The binder, an antibody Fv, covered a mixed surface of strands, loops and helices on a TNase-like domain-containing protein. Acidic side chains lay there among aromatic and aliphatic ones. All structures were computed, and the effect of each change was inferred from the modelled interface rather than measured.

Target: MYQYKAKLIKIVDGDTVDALIDCGFSTFKKERIRLYGINTPECRTRDKEEKKRGLAAKARLKELIKEGKNEFVVETTIDKKGKYGRLLGQLFRTEDSLQSYNDILVNEGHAKEYYGGKK

Starting design, the first parent: VH: EVQLVESGGGLVQPGGSLRLSCAASGFTIYNHAMHWVRQAPGKGLEWVARIQVFTGNTRYADSVKGRFTISADTSKNTAYLQMNSLRAEDTAVYYCAKIARENGGPALGVWGQGTLVTVSS VL: DIQMTQSPSSLSASVGDRVTITCRASQDISTKRYKYLAWYQQKPGKAPKLLIYWADKLYSGVPSRFSGSGSGTDFTLTISSLQPEDFATYYCQQVYRFPITFGQGTKVEIK

Numbering is sequential along each chain. Binder residues are marked VH or VL, and unmarked residues belong to the target.

## Mutant 1

Leucine went in place of VH Phe54, which lay against Tyr36 and Leu88, and threonine in place of VH Asn57, which hydrogen-bonded to Glu75. On this prediction, the pair weakened binding, and the parent stayed. The threonine kept that bond, but the leucine traded Leu88 for Gln90, and VH Asn31 lost its hydrogen bond to Tyr36. The neighbouring loops may have fitted less well.

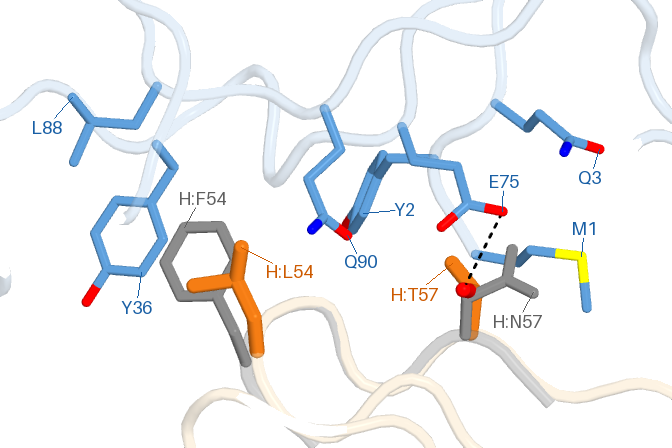
Leucine in place of VH Phe54 and threonine in place of VH Asn57 near Tyr36, Glu75 and Gln90, with old side chains gray, new ones orange and target residues blue. Here and below, any dashes link polar atoms that lie close in one sampled model; a bond that most other predictions lack is treated as absent in the text.

## Mutant 2

Proline went in place of VL Lys32, which had no stable contact, and glycine in place of VL Phe98, which touched Asp96 and Leu98 and shared a backbone hydrogen bond with Asp96. Predicted affinity declined sharply from the parent's. The mutant could not be placed reliably on the target and was dropped. Glycine removes packing and proline constrains a loop, so either could have been responsible.

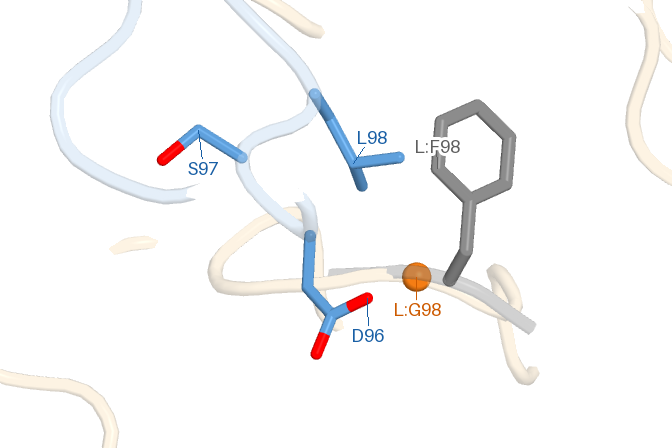
Glycine in place of VL Phe98, beside Asp96, Ser97 and Leu98.

## Mutant 3

This mutant had lysine in place of VH Arg59, serine in place of VL Lys32 and leucine in place of VL Phe98. The arginine had bonded to the Glu95 backbone and paired with Asp96. Together the changes lowered computed affinity and were discarded. The lysine kept only the salt bridge, the leucine kept the backbone bond but stopped packing against Asp96, and the serine grazed Glu67. A looser grip on this target loop was a plausible cause.

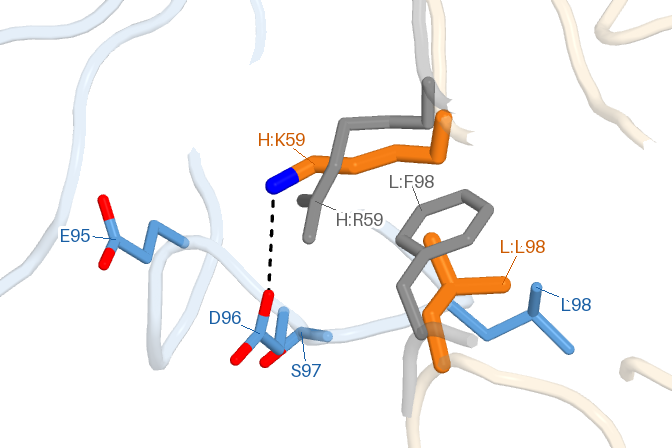
Leucine in place of VL Phe98 and lysine in place of VH Arg59, along Glu95 to Leu98.

## Mutant 4

Leucine went in place of VH Tyr30, which brushed Tyr36 and Lys80, and aspartate in place of VL Phe98, the partner of Asp96 and Leu98. The model indicated a much worse binder, which was set aside. The leucine settled against Tyr36, but the aspartate lost the backbone bond and nearly all its packing. A carboxylate probably suited neither acidic Asp96 nor hydrophobic Leu98.

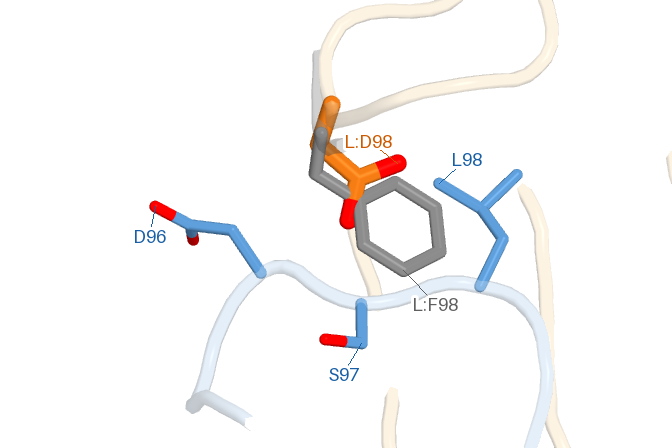
Aspartate in place of VL Phe98, near Asp96 and Leu98.

## Mutant 5

Tyrosine went in place of VH Arg101, which formed salt bridges with Asp103 and Glu113 and a hydrogen bond to Tyr115. Lysine went in place of VL Tyr96, which skimmed Asp96 to Leu98. The mutant was expected to bind less avidly than the parent, and was not kept. The lysine gained a backbone bond to Leu98, while the tyrosine merely rested against Val106 and Glu113. Losing the positive charge at this acidic patch likely outweighed the gain.

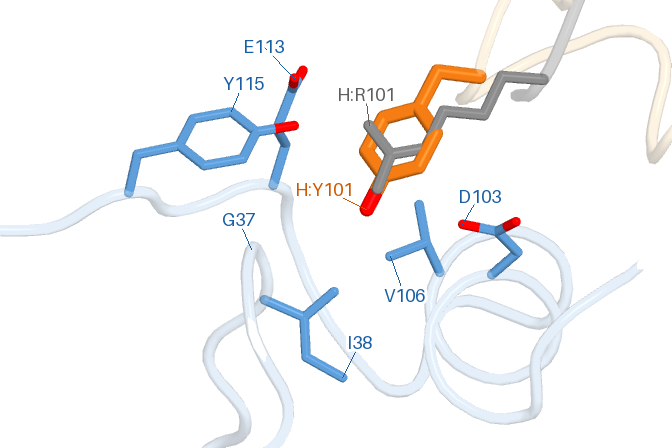
Tyrosine in place of VH Arg101, among Asp103, Val106, Glu113 and Tyr115.

## Mutant 6

Asparagine went in place of VL Arg33, which paired with Glu108 but sat near the like-charged Arg60. Phenylalanine went in place of VL Tyr36, a hydrogen-bond partner of Gln99. Modelled association seemed to deteriorate, so the parent remained. The asparagine bonded to Glu67 instead, and the phenylalanine touched Gln99 with no hydroxyl to offer. Either the lost salt bridge or the lost hydrogen bond could have explained the decline.

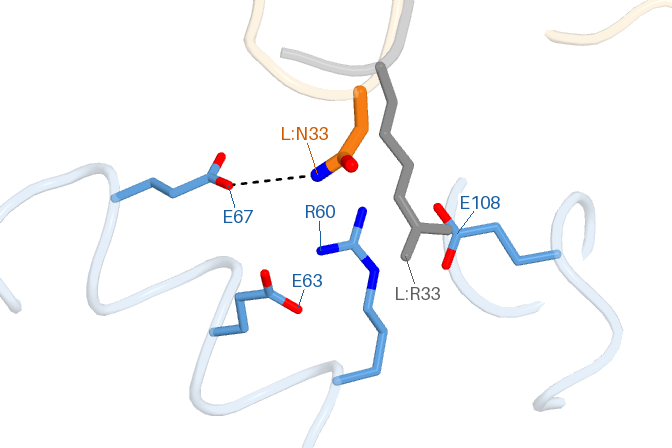
Asparagine in place of VL Arg33, near Arg60, Glu67 and Glu108.

## Mutant 7

Valine went in place of VH Phe54, beside Tyr36 and Leu88, and leucine in place of VL Tyr96, at the fringe of Asp96 to Leu98. The prediction was for stronger binding, and this became the parent. The valine touched Tyr36 and Thr77, and new backbone hydrogen bonds joined it to Ile78 and the leucine to Leu98, although VH Asn57 lost its bond to Glu75. The short, branched valine may have let the main chains approach, as leucine at VH 54 had not.

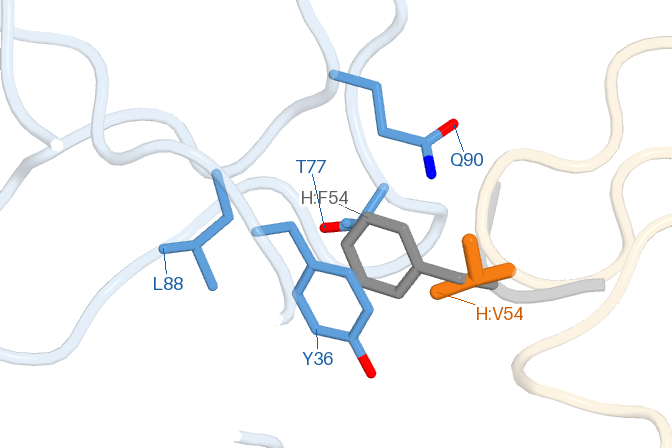
Valine in place of VH Phe54, near Tyr36, Thr77 and Leu88.

## Mutant 8

Serine went in place of VH Thr55, valine in place of VH Asn57 and leucine in place of VL Phe98. The threonine had bonded to Glu75 and touched Thr76, the asparagine had leaned on Glu75, and the phenylalanine had covered Asp96 and Leu98. Predicted affinity improved over the parent's, and all three were carried forward. The serine only touched Glu75, while the valine spread across Met1, Gln3 and Glu75, perhaps making up for the lost bond. The leucine behaved as in mutant 3, where the other changes may have caused the decline.

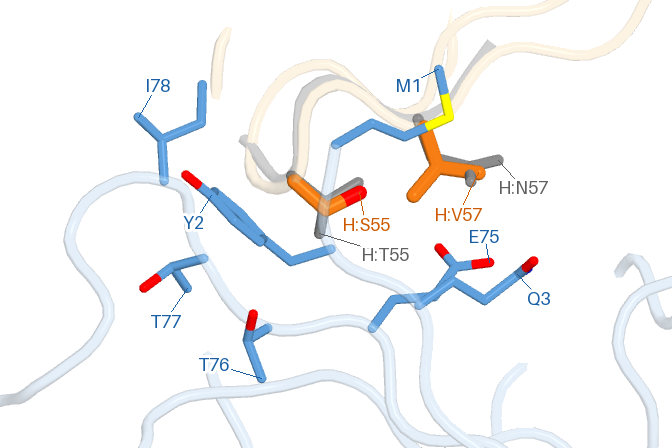
Serine in place of VH Thr55 and valine in place of VH Asn57, near Met1, Gln3 and Glu75.

## Mutant 9

Histidine went in place of VH Asn31, which bonded to Tyr36 and touched Tyr115, and proline in place of VH Ile99, which had no lasting contact. These changes raised computed affinity and gave the next parent. The histidine kept the old contacts and also bonded to the Lys119 backbone. The proline stayed off the target but might have stiffened CDR-H3, so the credit could not be divided.

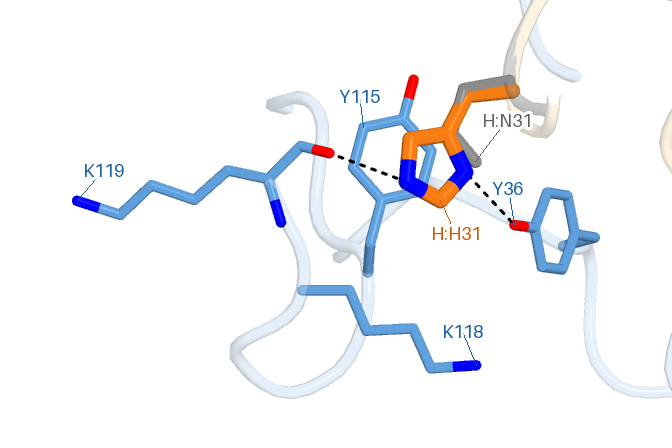
Histidine in place of VH Asn31, near Tyr36, Tyr115 and Lys119.

## Mutant 10

Arginine went in place of VH Ser55, next to Glu75, and threonine in place of VH Val57, which spanned Met1, Gln3 and Glu75. The model pointed to a far worse binder, and the parent stood. The arginine bonded to Gln90 but formed no salt bridge with Glu75, the threonine almost left the surface, and VH His31 let go of Lys119. The added bulk may have displaced CDR-H2, or the polar threonine may have packed poorly.

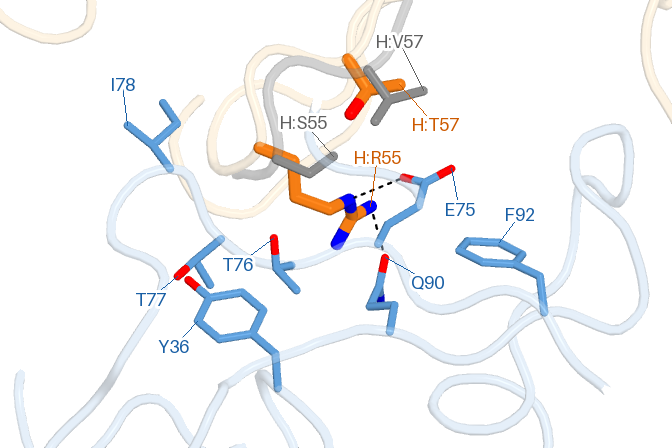
Arginine in place of VH Ser55 and threonine in place of VH Val57, near Glu75, Thr76 and Gln90.

## Mutant 11

Phenylalanine went in place of VL Tyr34, by now hydrogen-bonded to Asn107 and Glu108, and histidine in place of VL Leu98, which met the target's Asp96 and Leu98. This mutant was expected to bind less tightly than the parent and was rejected. The histidine kept the backbone bond, while the phenylalanine lay against Ile104, Asn107 and Glu108 without bonding. The missing hydroxyl was the likelier cost on this polar helix.

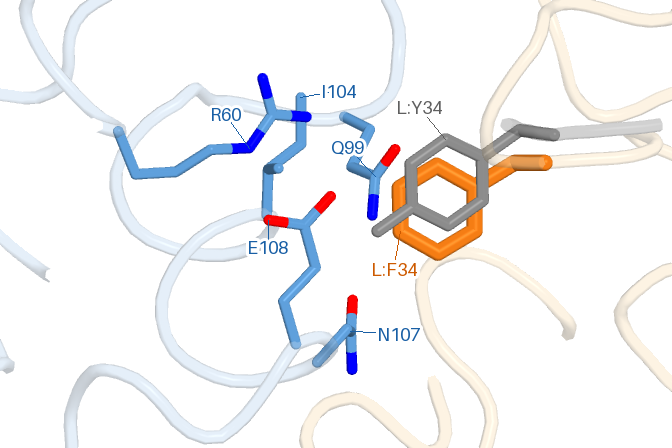
Phenylalanine in place of VL Tyr34, near Ile104, Asn107 and Glu108.

## Mutant 12

Arginine went in place of VH Val54, lysine in place of VH Arg59 and aspartate in place of VL Tyr36. The valine had bonded to the Ile78 backbone, the old arginine now only grazed Glu95 and Asp96, and the tyrosine had bonded to Gln99. Association appeared to worsen in the model, leaving the parent unchanged. The new arginine exchanged the Ile78 bond for one to the Leu88 backbone, and the lysine paired with Asp96. Both the aspartate and VL Trp54 lost touch with Gln99, which probably offset any gains.

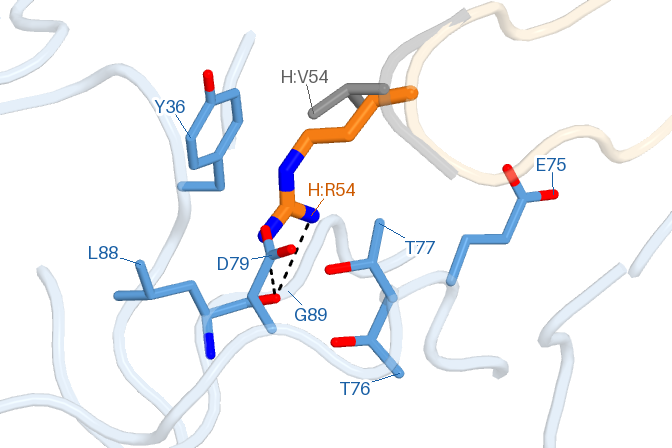
Arginine in place of VH Val54, near Tyr36, Thr77 and Leu88.

## Mutant 13

Asparagine went in place of VH His31, which touched Tyr36, Tyr115 and Lys119, and tyrosine in place of VH His32, which had no regular partner. On this prediction, binding was little different, and the parent was retained. The asparagine lost only the Lys119 bond, the tyrosine found no partner, and VH Tyr30 moved against Tyr36. The Lys119 bond was therefore either minor or compensated.

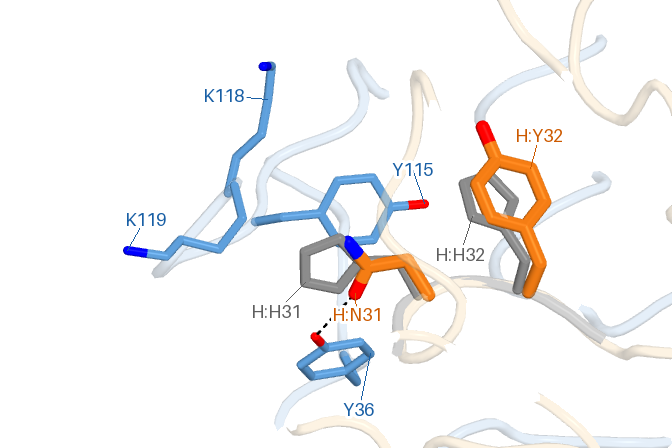
Asparagine in place of VH His31 and tyrosine in place of VH His32, near Tyr36, Tyr115 and Lys119.

## Mutant 14

Isoleucine went in place of VH Glu102, which touched Val106 and sat near the like-charged Glu113, and tyrosine in place of VL Leu98, beside the target's Asp96 and Leu98. Predicted affinity hardly departed from the parent's, and neither change was adopted. The isoleucine removed the like-charge pairing, the tyrosine kept the backbone bond and covered Asp96 to Leu98, and VH Arg50 paired with Glu75. The Lys119 bond and some VH Arg101 packing were lost, but the contacts did not clearly explain the tie.

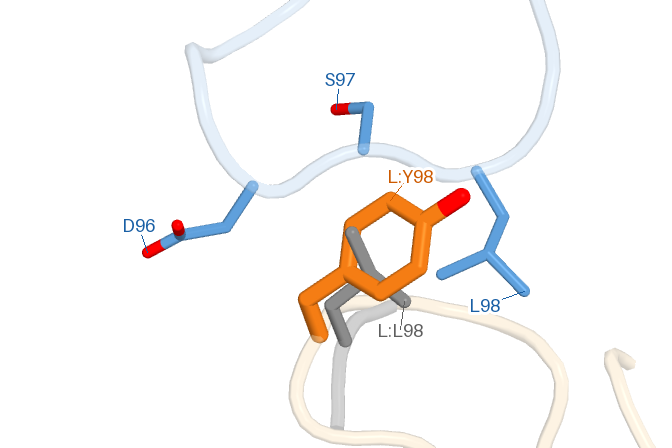
Tyrosine in place of VL Leu98, beside the target's Asp96, Ser97 and Leu98.

## What the target wanted

The best design was mutant 9, which included the changes of mutants 7 and 8. Its interface was modelled with confidence, and its predicted binding was far stronger than at the start.

Final design: VH: EVQLVESGGGLVQPGGSLRLSCAASGFTIYHHAMHWVRQAPGKGLEWVARIQVVSGVTRYADSVKGRFTISADTSKNTAYLQMNSLRAEDTAVYYCAKPARENGGPALGVWGQGTLVTVSS VL: DIQMTQSPSSLSASVGDRVTITCRASQDISTKRYKYLAWYQQKPGKAPKLLIYWADKLYSGVPSRFSGSGSGTDFTLTISSLQPEDFATYYCQQVLRLPITFGQGTKVEIK

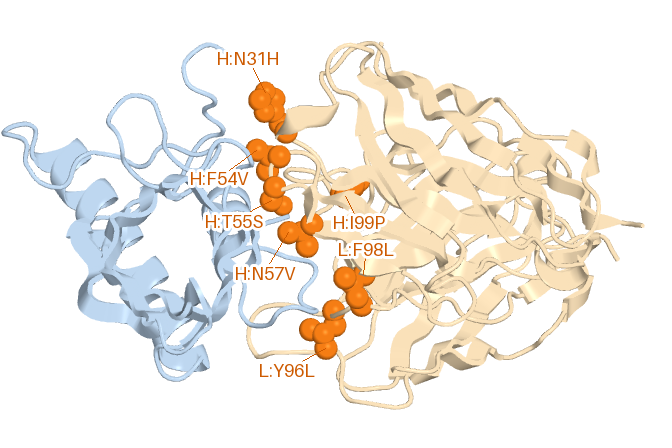
The final complex, with the target pale blue, the binder pale orange and side chains that differ from the start as orange spheres.

No change was tested alone, so each preference remained an inference. The predictions favored compact side chains in CDR-H2: valine at VH 54 against Tyr36 and Thr77, serine at VH 55 beside Glu75, and valine at VH 57 by Met1 and Gln3. They favored arginine at VH 101 for Asp103 and Glu113, and tyrosines at VL 34 and VL 36, whose hydroxyls reached Asn107, Glu108 and Gln99. VL 98 appeared to need leucine or an aromatic such as tyrosine, with its backbone bonded to Asp96. Histidine or asparagine served at VH 31, while leucine at VL 96 and proline at VH 99 accompanied gains.

The predictions argued against glycine or aspartate at VL 98, arginine at VH 54 or VH 55, and threonine at VH 57. They also disfavored removing the charge of VH Arg101 or the hydroxyls of the two VL tyrosines.